Target, a DUF2203 family protein from Chloroflexota: MQTPRFSFMEPMMKYFTVEEANALLPKLEPIMKQLLDRRARASRLAQQMGDVLSDLRSNVGGPELSTLTQDFAAIERMIYKIQAHGVVIKDVNAGLLDFLSQRNGRDVYLCWKYGEEKIEYYHELHTGFAGRQHVE

Starting design, a 64-residue minibinder: MEYYTVDVIFKSGERVDFEVPADEAREVIEPYLNSPDFLMAPQITDEDGEVLGAFLDADPEDRR

The site is mostly helical. On the target, Phe72 and Ile75 form a hydrophobic patch flanked by Arg39 and Glu76. Leu53, Leu56 and Arg57 lie toward one side, and a strand carrying Asp91, followed by Val92 and Asn93, toward the other. The binder meets this surface mainly with its strands and loops.

Nothing here is measured experimentally; all structures and binding effects are computational predictions. Each trial mutates the template, the best binder so far.

## Trial 1

Carrying A41S and L52N, the modelled complex appears far less stable than the starting one. The template's Leu52, in strand 4, rests on target Leu56, while Ala41 grazes target Phe72. The variant has no reliable pose, but both mutations put polar groups against greasy surfaces, a plausible cost. The template stays.

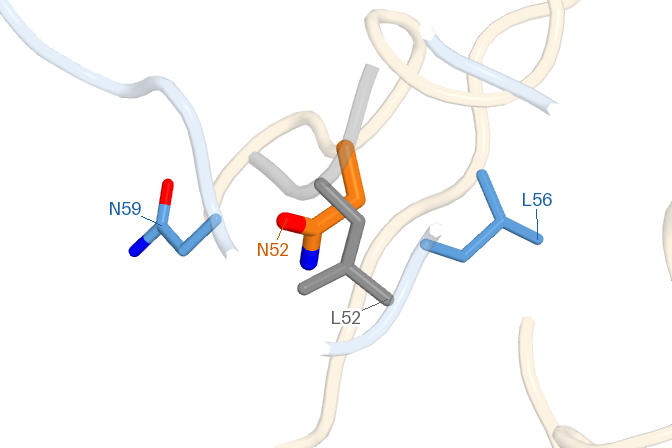
L52N, overlaid on the template's pose, near target Leu56 and Asn59, with the old side chain gray, the new one orange and target residues blue. Throughout, dashed lines are the polar contacts of just the one model drawn; a bond that most other predictions lack is treated as absent in the text.

## Trial 2

Where E2W, M40Y and P42F are made, predicted affinity drops sharply, and the mutations are discarded. Tryptophan cannot keep binder Glu2's salt bridge to target Arg57. In strand 3, Met40 and Pro42 already touch target Phe72, so two added rings may crowd it, though no dependable pose confirms this.

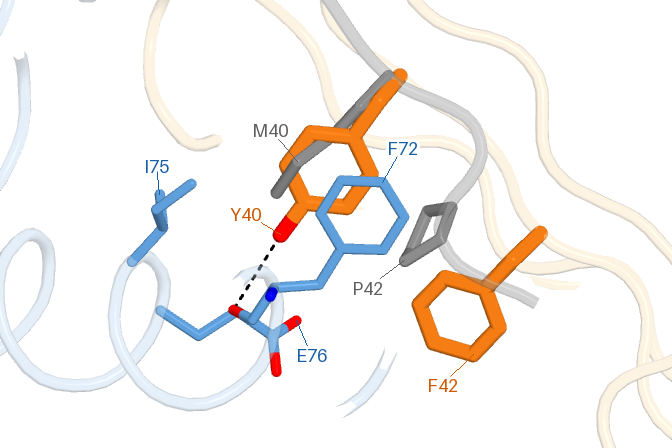
M40Y and P42F beside target Phe72, Ile75 and Glu76.

## Trial 3

The model suggests that L39T, F55M and D62T leave affinity much lower than before. In the template, Leu39 covers target Val92, Phe55 covers target Leu53, and Asp62 hydrogen-bonds to target Ser43 and Gln47. The replacements may fill these places poorly, but their placement is unresolved. None is kept.

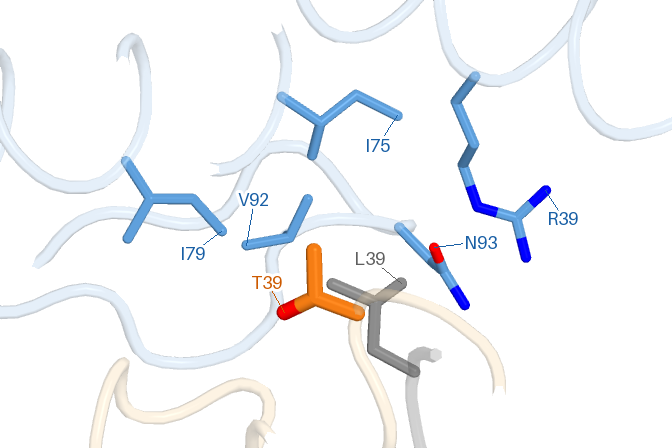
L39T, overlaid on the template's pose, near target Arg39, Val92 and Asn93.

## Trial 4

Our model suggests that G13K, L33K and L56M greatly hinder recognition of the target. Binder Leu56 nestles among target Arg39, Ala42, Ser43 and Phe72, where flexible methionine may fit less snugly. The lysines add charge to strand 2 and the binder's helix, possibly disturbing the fold. No convincing pose emerges, and the template stands.

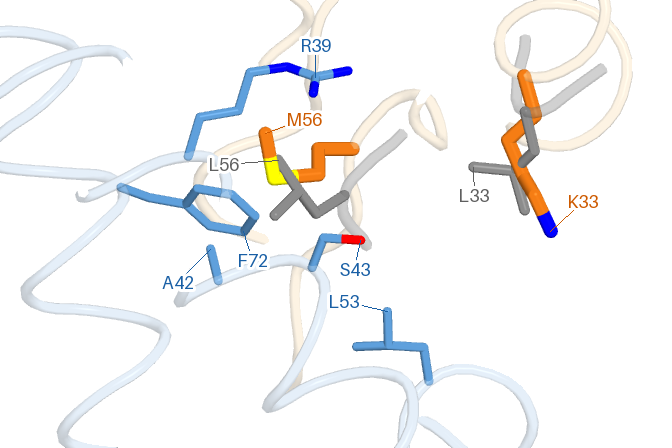
L56M and L33K with target Arg39, Ala42, Ser43, Leu53 and Phe72.

## Trial 5

With K11Q, S12N and E30R, the computed complex appears more stable than the template's. Binder Gln11 keeps lysine's contact with target Asp91 and its backbone bond to Val92, and adds a hydrogen bond to the Asn93 backbone. Asn12 only brushes the target and Arg30 makes no lasting contact. Gln11 is therefore the likeliest contributor, although binder Tyr4, Asp59 and Asp62 lose polar contacts. All three mutations carry forward.

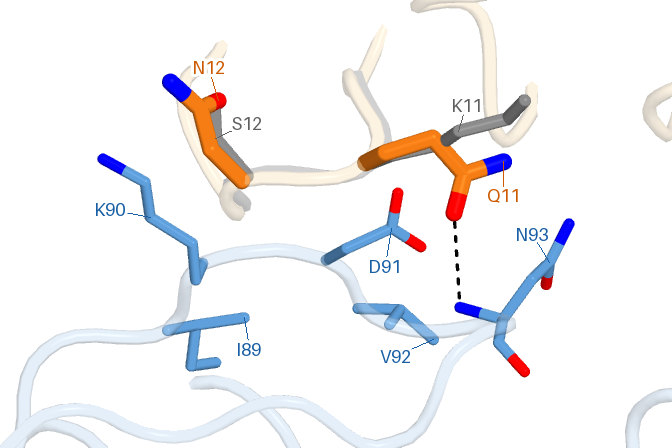
K11Q and S12N beside target Asp91, Val92 and Asn93.

## Trial 6

Where M40L and D57T are made, modelled affinity slips. Binder Leu40 still touches target Phe72 and Ile75 but no longer reaches Glu76. Thr57 gives up aspartate's salt bridge to target Arg39 and hydrogen bond to Asn93, and binder Pro42 and Leu56 come off Phe72. These losses seem to outweigh new contacts with target Leu53. The template is unchanged.

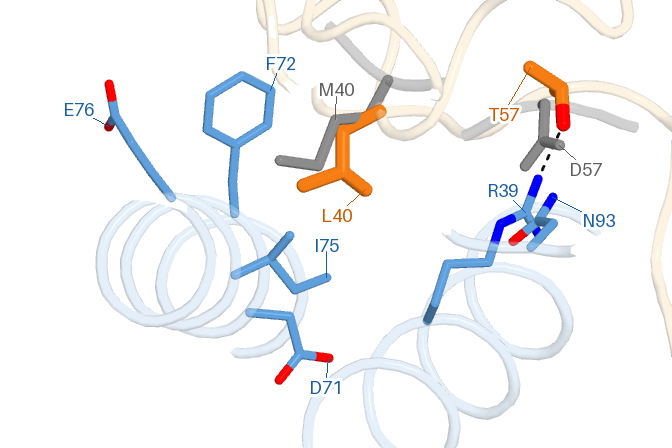
M40L and D57T with target Arg39, Phe72, Ile75, Glu76 and Asn93.

## Trial 7

The model suggests that D7T, M40L, Q43K and A54V leave affinity higher than before. Binder Thr7 and Lys43 now lie against target Phe72, as does Ile9, while Val54 shifts to target Leu68. Removing a carboxylate near an aromatic ring plausibly helps, even though binder Asp57 loses its salt bridge. Leu40 makes the same contacts as in trial 6, so its own effect is unclear. This variant becomes the template.

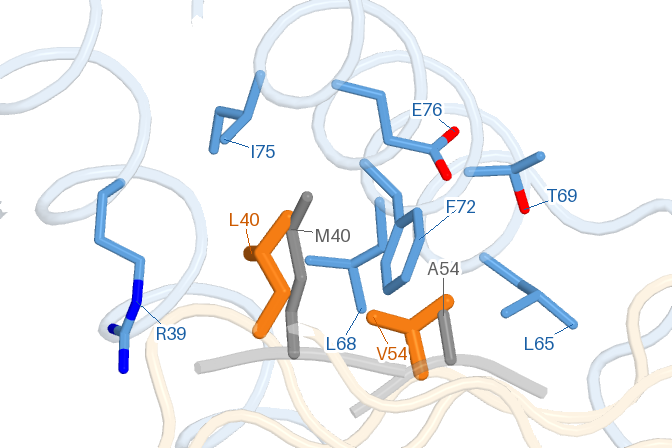
M40L and A54V among target Leu68, Phe72 and Ile75.

## Trial 8

Our model suggests that Q11D, R26E and L39Q severely hinder recognition. The variant finds no settled pose. Aspartate at binder position 11 could repel target Asp91, and glutamate cannot donate Arg26's hydrogen bonds to the backbone of target Leu53 and Ser54. Glutamine makes position 39 polar beside target Leu35, Ile79 and Val92. All are dropped.

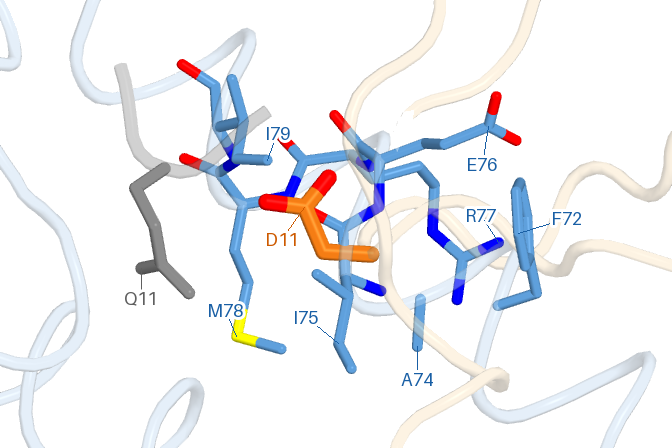
Q11D, overlaid on the template's pose, with target Phe72, Ile75, Glu76 and Ile79.

## Trial 9

Carrying E2A, R26F, E50H and L52V, the predicted complex appears much less stable. Binder Ala2 loses the salt bridge to target Arg57, and His50 leaves target Val60. Phe26 touches target Leu53 and Leu56 but lacks arginine's hydrogen bonds, while the shorter Val52 hardly reaches Leu56. The added ring apparently cannot offset these losses, so the template stays.

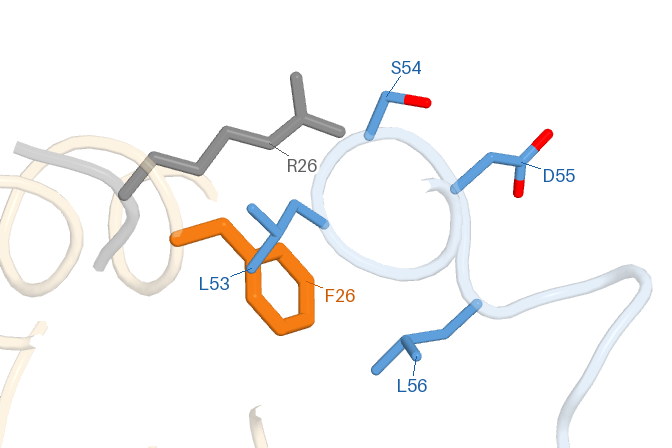
R26F beside target Leu53, Ser54 and Leu56.

## Trial 10

Where E2R and D46V are made, computed affinity falls steeply. Binder Glu2 and Asp46, both in loops, form salt bridges with target Arg57. Reversing one charge and removing the other probably leaves that arginine facing repulsion, though the variant cannot be placed with confidence. Neither mutation is kept.

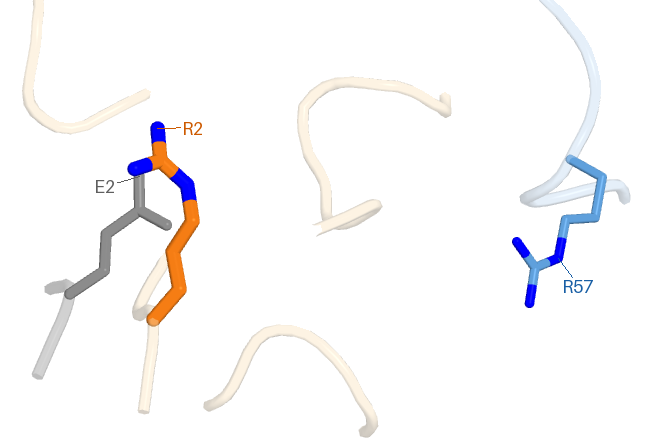
E2R near target Arg57.

## Trial 11

The model suggests that L56F and D57T raise affinity. Binder Phe56 keeps leucine's contacts with target Ala42 and Ser43 and extends to Leu68, Asp71, Phe72 and Ile75, apparently filling the space between helices. Asp57 was only grazing target Gln47, whereas Thr57 hydrogen-bonds to Arg39 and, through its backbone, to Ser43. Binder Ala58 and Asp59 also engage Arg39. Unlike in trial 6, D57T sacrifices no salt bridge, which may explain part of the difference. Both mutations join the template.

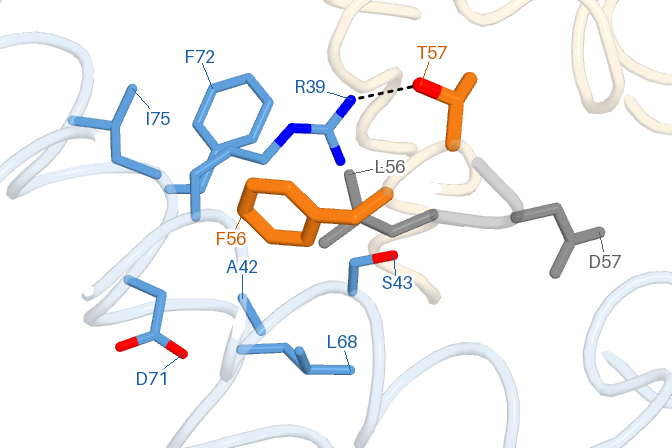
L56F and D57T among target Arg39, Ser43, Leu68, Phe72 and Ile75.

## Trial 12

Our model suggests that E2Q, T7L, R26W and G53V strongly hinder recognition. Gln2 lacks the charge that pairs with target Arg57, and Trp26 is unlikely to reproduce arginine's bond to the target Leu53 backbone. Leu7 and Val53 add bulk near target Phe72 and Leu65. Without a trustworthy pose the cause is uncertain. The template stands.

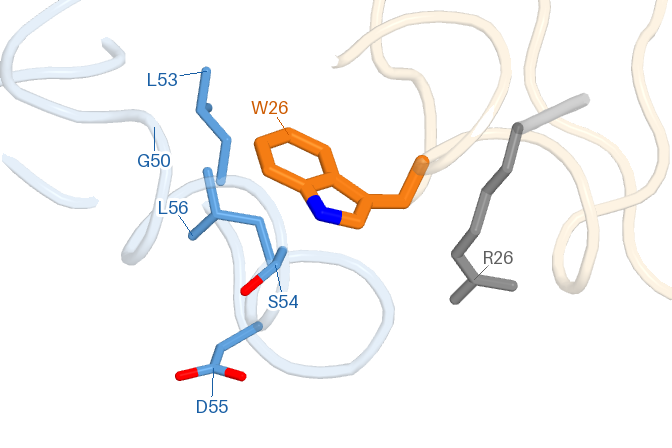
R26W near target Leu53, Ser54 and Leu56.

## Trial 13

Carrying D46N and V51A, the modelled complex appears less stable. Binder Ala51 still touches target Thr69, but neutral Asn46 loses the salt bridge to target Arg57, and binder Leu52 also leaves that arginine. Binder Tyr4 gains a hydrogen bond to it, seemingly too little compensation, and Arg63 loses its contacts. Both mutations are set aside.

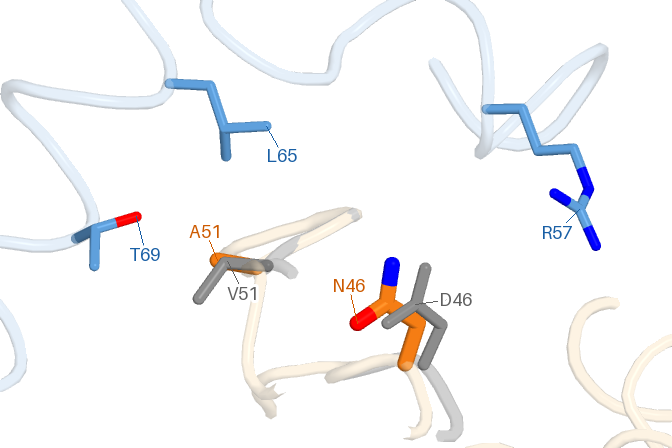
V51A and D46N with target Arg57, Leu65 and Thr69.

## Trial 14

Where Q11E, A41D, L52H and F56Y are made, predicted affinity plunges. No reliable pose results, and there are several possible reasons. Glu11 brings a negative charge toward target Asp91, Asp41 brings one against target Phe72, His52 replaces a hydrophobic side chain, and Tyr56 may bury a hydroxyl. The template is retained.

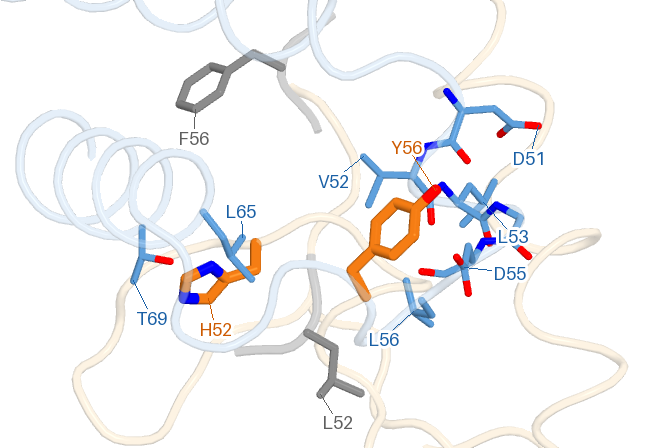
F56Y and L52H, overlaid on the template's pose, with target Leu53, Leu56, Leu65 and Thr69.

## Trial 15

The model suggests that P36D and F55V lower affinity. Binder Phe55 spans target Val52 and Leu53, whereas the smaller valine only brushes Val52. Asp36 loses proline's marginal contact with target Asn93. Reduced hydrophobic coverage is the likelier cause, and neither mutation carries forward.

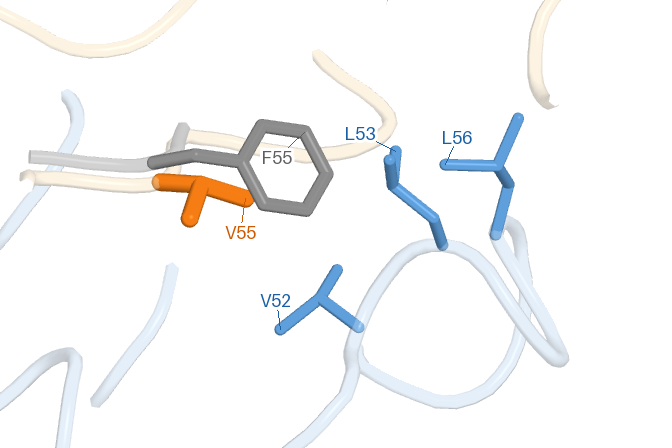
F55V beside target Val52, Leu53 and Leu56.

## Trial 16

Our model suggests that R15I, P42V and R64Q enhance recognition. Binder Ile15 trades the salt bridge to target Glu76 for packing against it and a backbone hydrogen bond to target Arg5. Binder Asp17 gains a salt bridge to Arg5, and Gly13 bonds to target Gln83. Isoleucine favors strands, and losing the positive charge may let Arg5 approach. Val42 and Gln64 make only glancing contacts. All three are kept.

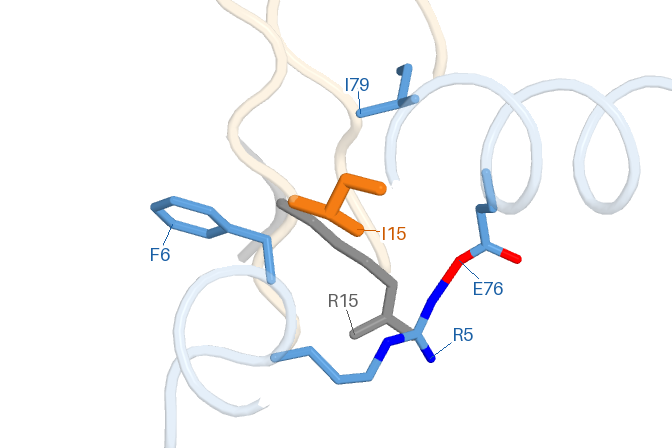
R15I with target Arg5, Phe6, Glu76 and Ile79.

## The resulting design

The best design comes from trial 16, with a confidently modelled interface and predicted binding far better than the start's: MEYYTVTVIFQNGEIVDFEVPADEAREVIRPYLNSPDFLLAVKITDEDGEVLGVFFTADPEDRQ

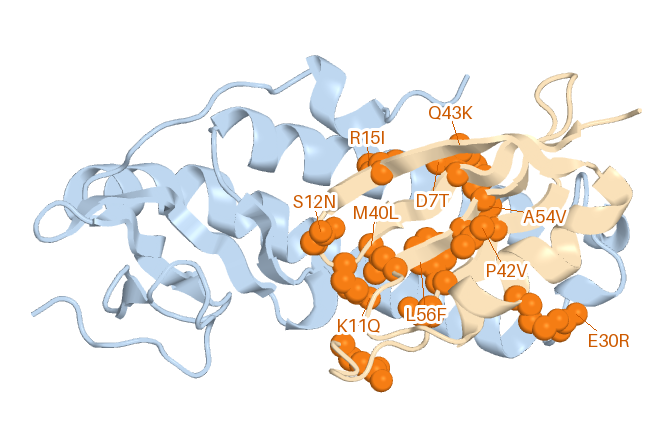
The final complex, with the target pale blue, the binder pale orange and the side chains changed from the start as orange spheres.

## What the predictions favor

Because mutations came in groups, these preferences are inferences. The predictions favor surrounding target Phe72 with binder Thr7, Ile9, Ala41, Lys43 and Val54, with phenylalanine at position 56 reaching between the helices. Target Val52, Leu53 and Leu56 suit sizeable hydrophobic partners, here binder Leu52 and Phe55, with Arg26 bonding to the neighboring target backbone.

At the edges, they favor acids at binder positions 2 and 46 for target Arg57, and Asp17 for target Arg5 alongside a strand-forming Ile15. Neutral polar Gln11 suits target Val92 and Asn93, and Thr57, together with Phe56, suits target Arg39 and Ser43.

They disfavor removing the acids around target Arg57, replacing binder Arg26, shrinking binder Leu52 or Phe55, and placing acids beside target Asp91 or Phe72.